# Side-chain replacements in a minibinder against a helix-turn-helix regulator

The target was a helix-turn-helix transcriptional regulator from Bifidobacteriaceae.

Target sequence: MTTATISPKVAAQAESVSLQDIVTRNMKVAMTLRNVKQKDLANALGVDRSSISQKMTRRVAWSLEDIEKASDFFHVKPEALVAGHGFEPWTSGL

Starting binder sequence: MSASEMRTYIRYELLTLRYFIRYARMARRGGLVNSKGRPIRNLSPEEAWFLGTEQAVEEIQRAA

A model of the two together, with the target as the first chain:
Amino acid sequence: MTTATISPKVAAQAESVSLQDIVTRNMKVAMTLRNVKQKDLANALGVDRSSISQKMTRRVAWSLEDIEKASDFFHVKPEALVAGHGFEPWTSGL
Amino acid sequence: MSASEMRTYIRYELLTLRYFIRYARMARRGGLVNSKGRPIRNLSPEEAWFLGTEQAVEEIQRAA
Repeated sequence: MTTATISPKVAAQAESVSLQDIVTRNMKVAMTLRNVKQKDLANALGVDRSSISQKMTRRVAWSLEDIEKASDFFHVKPEALVAGHGFEPWTSGL
Repeated sequence: MSASEMRTYIRYELLTLRYFIRYARMARRGGLVNSKGRPIRNLSPEEAWFLGTEQAVEEIQRAA
């Protein structure tokens, strides 16, 4: 009899997925694709780096203003940052 | 999109698919457990996909 284990992080997240989880994932994907660091995102959003770290770890929620400013910074529509299925970078502005 | 950004996106999509399939299979076979050690038997395809995307981006960031 064989069981596979998953990481504690994945197990905990499987209990619920919220819109804030979706936004956090999409922000991380956007940063990874654009090679953007937390300090760069913090500057773009007008907040300090600790505020970004707290949002990335789900201690503080992303605001609508954060999503709007981030969408401008990444040159995507705000809908891309809340898309539950996944981040779609092809919907860039100009 | 740069060639480098495209390669990263493709890796992210392929990893997402790999983890999605793994988690969906584990949930159906009873090998997937929550943080309290209880089986997860009703993980929806949408939830499995989300978990796959989370694991994929984490793996790429860890390797960077």

All structures and binding effects described here were computed, not measured.

## E47R

E47R, in the binder's second helix, was expected to strengthen the complex relative to the starting design. Glu47 had no lasting partner, whereas Arg47 hydrogen-bonded to the backbone of target Gln13 and lay against target Ala14 and Val17. Arginine combines a long aliphatic stem with a hydrogen-donating tip, which probably suited this patch of small nonpolar side chains and exposed backbone. Although binder Met26 and Ser35 lost contacts, the variant became the parent sequence.

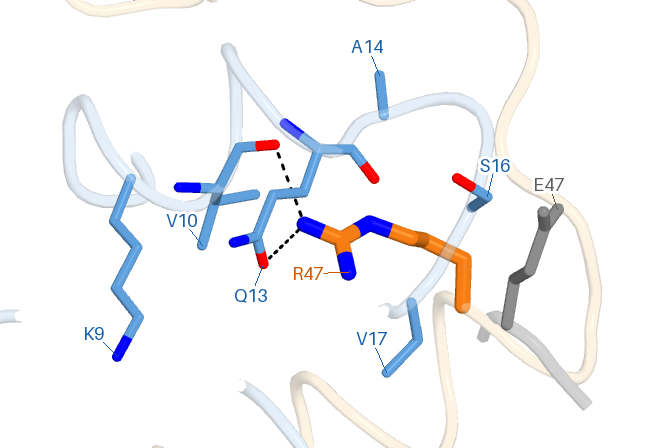
E47R, with the old side chain in gray, the new one in orange and target residues, including Gln13, Ala14 and Val17, in blue. The close-ups each come from a single predicted structure, whose polar contacts are dashed; only those that persist from model to model count as bonds in the text.

## S35E+G37S

The S35E+G37S variant was predicted to bind more weakly than the parent sequence. In the binder's loop, Ser35 had only grazed target Ala11; Glu35 rested against target Pro8, and the binder shifted on the target. Position 37 made no persistent contact in either form. Losing a flexible glycine may have strained the loop, but the replacements were not tested separately, and neither was kept.

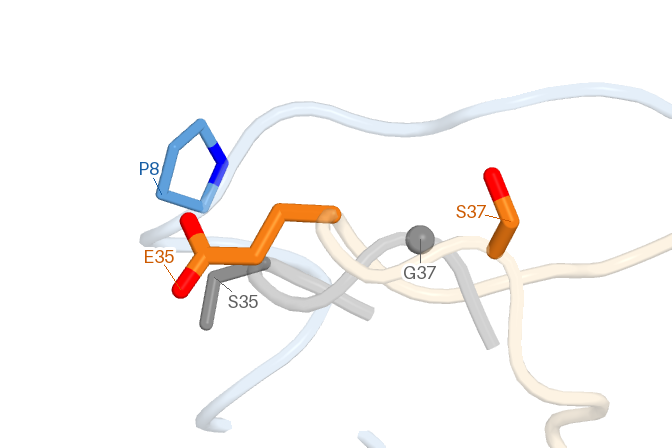
S35E+G37S near target Pro8, with the old binder superimposed on the new pose.

## G31R

The modeled complex suggested that G31R tightened binding relative to the parent sequence. Gly31, in the binder's loop, had offered the target no regular contact, while Arg31 reached target Thr2, plausibly extending the interface. Binder Arg47, Phe50 and Glu54 also gained packing, although Tyr9 lost its hydrogen bond to the backbone of target Phe87. The replacement was carried forward.

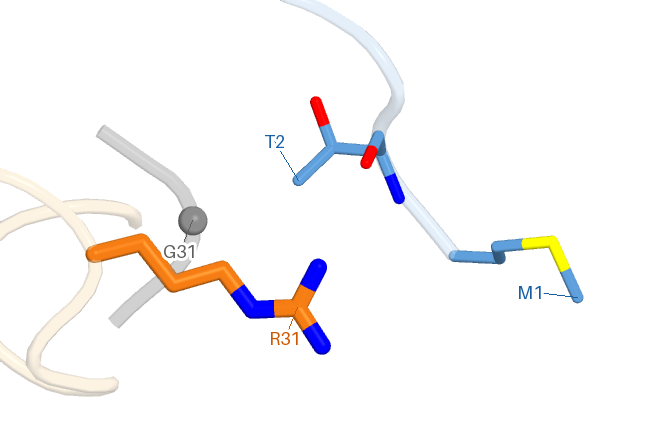
G31R beside target Met1 and Thr2.

## A24R

When A24R was modeled, the complex was stabilized. Neither alanine nor arginine at this first-helix position engaged the target consistently, so the benefit was presumably indirect. Elsewhere, binder Asn34 gained a hydrogen bond to target Glu15, binder Ile40 settled against the same residue, and binder Trp49 packed against target His85. Arg24 joined the parent sequence.

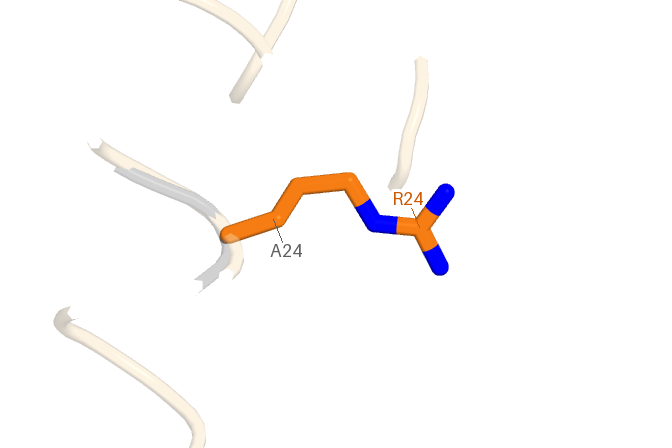
A24R, with no target residue near enough to be drawn.

## Q61E

With Q61E, the binder was predicted to hold the target just as firmly. Near the end of the second helix, glutamate reproduced both the packing and the hydrogen bond of glutamine with target Thr32. The two side chains are similar in shape and both accept hydrogen bonds, which probably explained the tie. Gln61 was retained.

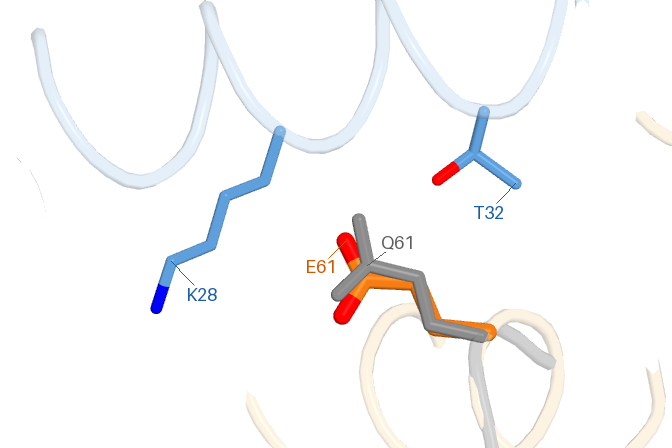
Q61E beside target Lys28 and Thr32.

## V33T+I40K

V33T+I40K was expected to weaken the complex greatly. In the binder's loop, Val33 had brushed target Ile6 and Ala11, and Thr33 brushed only Ala11. Binder Ile40 had covered target Ala14 and Glu15, but Lys40 kept only Ala14 and formed no salt bridge with the glutamate. Binder Asn34 and Arg47 also lost contacts with Glu15. Making the loop more polar probably spoiled its fit, although neither replacement could be blamed alone. Both were discarded.

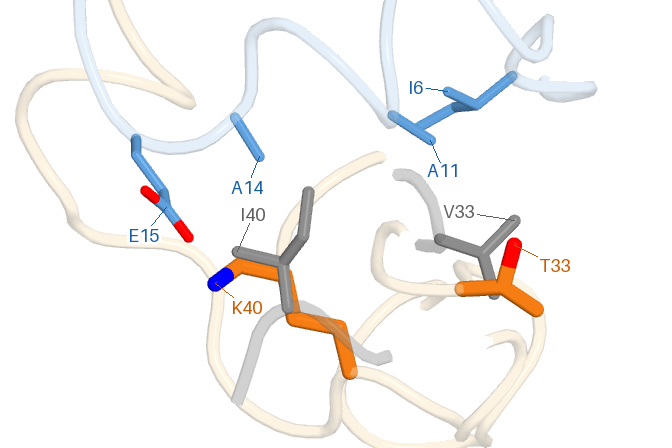
V33T+I40K with target Ile6, Ala11, Ala14 and Glu15.

## V57I+Q61I

The V57I+Q61I variant showed computed binding on par with the parent sequence. On the second helix, Ile57 kept valine's contacts with target Lys28 and Val29 and added Thr32. Binder Ile61 could not form glutamine's hydrogen bond to that threonine and only skimmed the surface, while binder Ile60 lost its contact there. Gains and losses may have canceled, and the parent sequence stood.

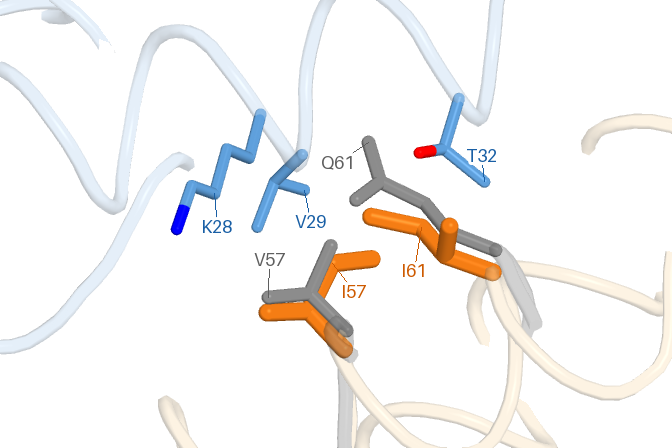
V57I+Q61I against target Lys28, Val29 and Thr32.

## Q61Y

Modeling suggested that Q61Y loosened binding relative to the parent sequence. Tyr61 left target Thr32 to lie against target Lys28 and Met31 and hydrogen-bond to Gln38. Binder Tyr9 and Glu58 gained polar contacts, while Trp49 lost its packing with target His85. The new interactions apparently did not repay those surrendered, and the replacement was dropped.

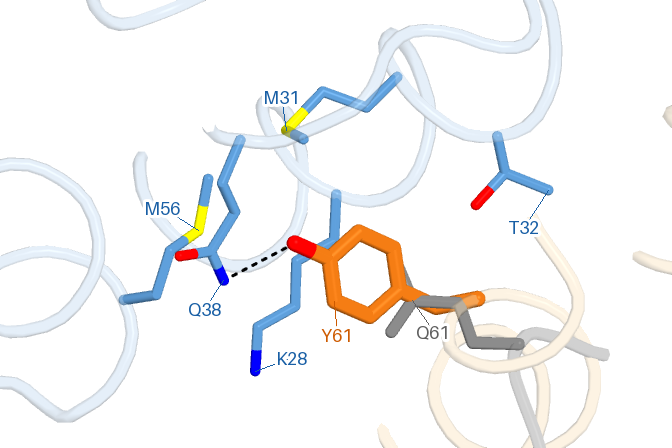
Q61Y among target Lys28, Met31, Thr32 and Gln38.

## V33L+E54Q

When V33L+E54Q was modeled, the complex became more stable. Binder Leu33, like valine, made only glancing contact with target Ile6 and Ala11. On the second helix, Glu54 had formed a salt bridge with target Lys9 and leaned on Arg25; Gln54 instead hydrogen-bonded to target Gln13. Binder Val57 gained contact with target Thr32, and binder Glu58 a salt bridge with target Lys28. A neutral amide, able both to donate and to accept hydrogen bonds, may have seated the helix better. Both replacements were carried forward.

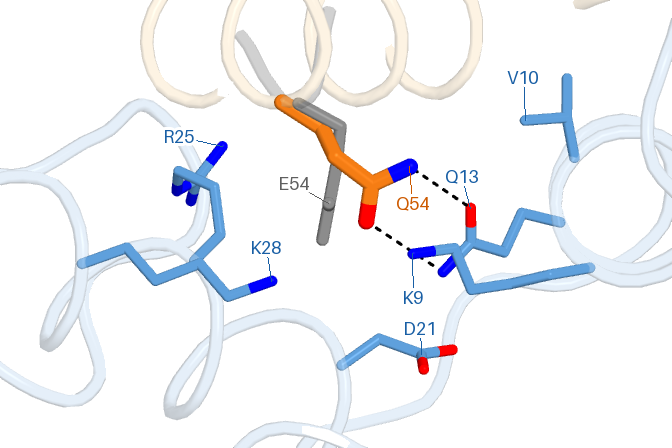
E54Q with target Lys9, Gln13, Arg25 and Lys28.

## F50E

With F50E, the binder was predicted to hold the target far less firmly. Phe50, on the second helix, had nestled among target Gln13, Val17, Asp21, Ile22 and Arg25. The variant could not be placed reliably on the target, so its contacts were unknown. A carboxylate would probably be costly to bury against valine and isoleucine and beside an aspartate. Phe50 stayed.

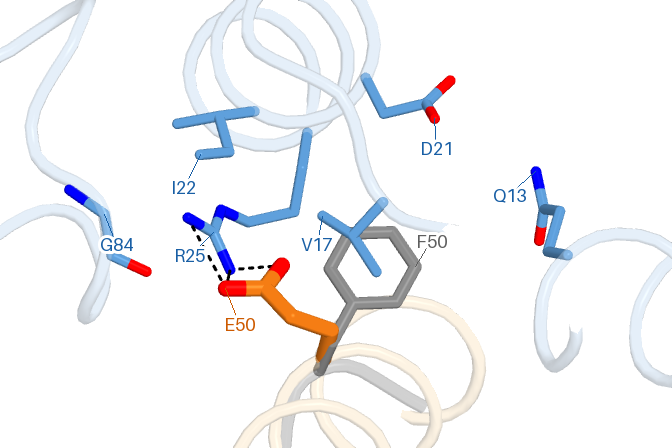
F50E with target Gln13, Val17, Asp21, Ile22 and Arg25.

## Y9W+F50L

Y9W+F50L was expected to weaken the complex severely. Tyr9, on the first helix, had rested against target Leu33 and Pro89, while Phe50 occupied the site around target Val17 and Ile22. No dependable binding arrangement emerged for the variant. Leucine may have underfilled the phenylalanine site, or tryptophan may have crowded its own; the pair left this unresolved, and neither was kept.

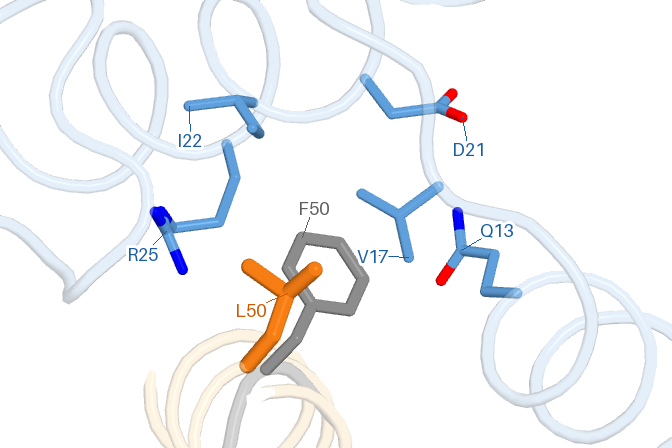
F50L with target Gln13, Val17, Asp21, Ile22 and Arg25.

## Y23F

The Y23F variant was predicted to show weaker binding than the parent sequence. Both rings at this first-helix position merely grazed target Val10, and binder Leu51 even gained contact with target Gln13. The contacts did not explain why removing the hydroxyl was unfavorable. Tyr23 was retained.

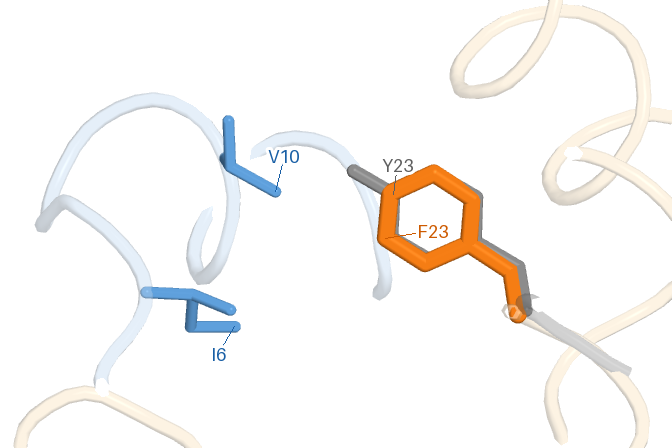
Y23F near target Ile6 and Val10.

## L32E

The modeled complex suggested that L32E loosened binding markedly. Leu32, in the binder's loop, had made a hydrophobic contact with target Ile6, whereas Glu32 found no stable partner. The binder shifted, with Ile40 and Leu43 losing target Ala14 and Arg47 losing target Ser16. The leucine probably anchored the loop in a way that a charged side chain could not, and it remained in the parent sequence.

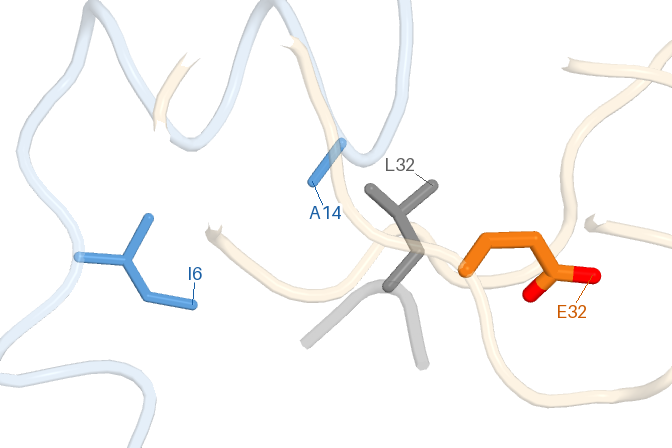
L32E with target Ile6 and Ala14.

## Y9I+I40T

When Y9I+I40T was modeled, the complex was strongly destabilized. Binder Ile9 preserved tyrosine's contacts with target Leu33 and Pro89, but Thr40 lost the hold that isoleucine had on target Ala11, Ala14 and Glu15. Binder Phe50, Leu51 and Val57 also lost packing. This pointed toward the smaller, more polar residue in the loop, although loss of the aromatic ring could also have contributed. Both replacements were discarded.

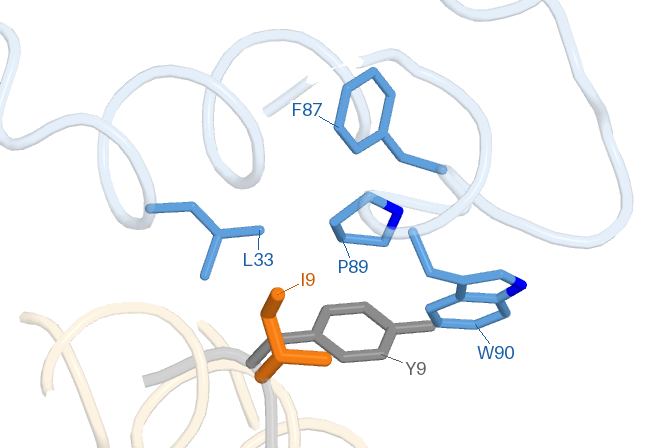
Y9I beside target Leu33, Phe87, Pro89 and Trp90.

## L33V

With L33V, the modeled binder held the target about as firmly as before. Either side chain at this loop position only brushed target Ile6 and Ala11. Because the variant reversed half of V33L+E54Q without evident cost, it implied that E54Q had supplied that pair's benefit. The parent sequence kept Leu33.

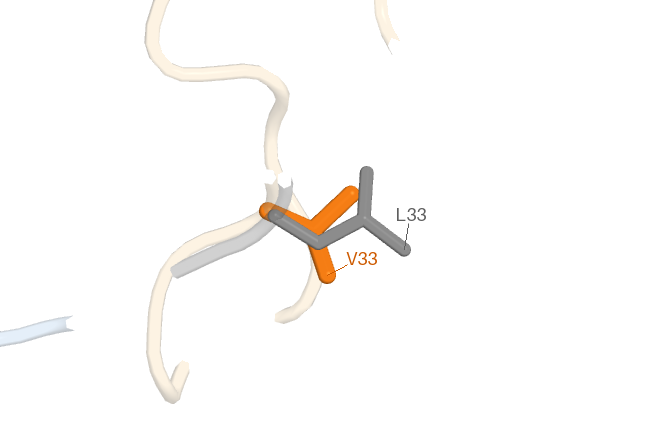
L33V, with no target residue close enough to be shown.

## Q54F+Q61R

Q54F+Q61R was expected to weaken the complex substantially. Binder Phe54 touched target Gln13 without glutamine's hydrogen bond, and binder Arg61 lay against target Lys28 and Thr32 without the bond to the threonine. Binder Ile40, Arg47 and Val57 lost contacts too. The missing hydrogen bonds, or a positive charge beside lysine, could have been responsible, but the effects were not separated. Both glutamines stayed.

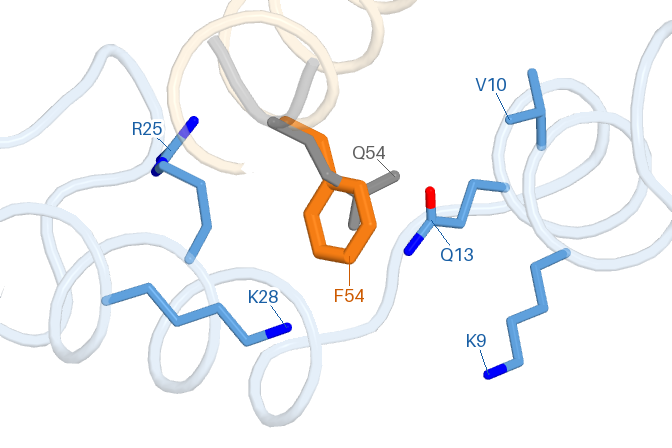
Q54F with target Lys9, Val10, Gln13 and Arg25.

## N34F

The N34F variant was predicted to bind far more weakly than the parent sequence. In the loop, Phe34 pressed against target Ala11 and Glu15, which asparagine had only skimmed. However, binder Arg47 moved its backbone hydrogen bond from target Ala14 to Glu15 and lost Val17, and binder Glu58 lost its salt bridge with target Lys28. The bulky ring may have gained local packing at the expense of the second helix, and it was not adopted.

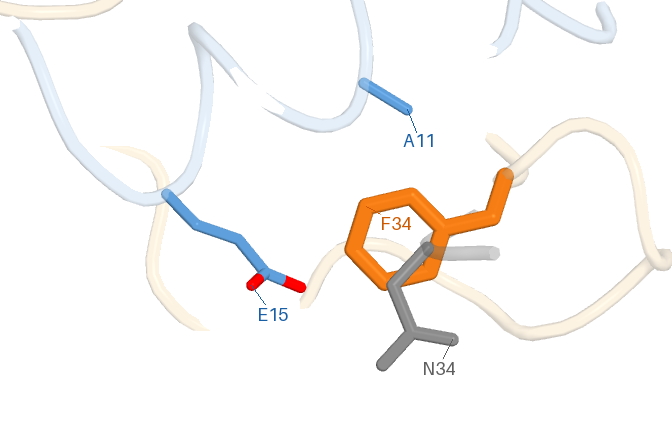
N34F against target Ala11 and Glu15.

## A24R+G31R+V33L+E47R+E54Q

The best design of the series carried these five replacements. Its predicted binding was far better than that of the starting design, and its interface was modeled with confidence.

Final binder sequence: MSASEMRTYIRYELLTLRYFIRYRRMARRGRLLNSKGRPIRNLSPERAWFLGTQQAVEEIQRAA

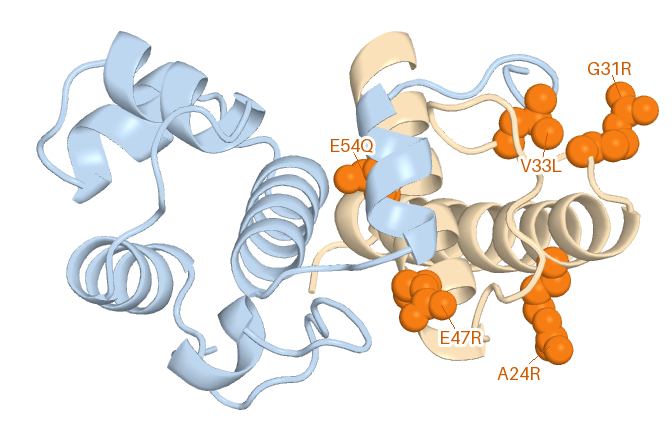
The whole final complex, with the target in pale blue, the binder in pale orange and the side chains that differ from the start as orange spheres.

## What the target wanted from a binder

The predictions favored a second helix with phenylalanine at position 50 against target Val17 and Ile22, arginine at 47 reaching the target backbone around Ala14, and glutamine at 54 bonding to target Gln13. Position 61 accepted glutamine or glutamate as a partner for target Thr32, while binder Glu58 paired with target Lys9 and Lys28.

In the binder's loop, they favored hydrophobic Leu32 and Ile40, arginine at 31, and either valine or leucine at 33. On the first helix, Tyr9 covered target Leu33 and Pro89, and binder Tyr23 and Arg24 were preferred despite little or no direct contact.

The predictions disfavored acidic residues at binder positions 32 and 50, phenylalanine at 34 and tyrosine at 61. Polar residues at 40, leucine at 50 and phenylalanine at 54 also fared poorly, although each was tested only alongside another replacement.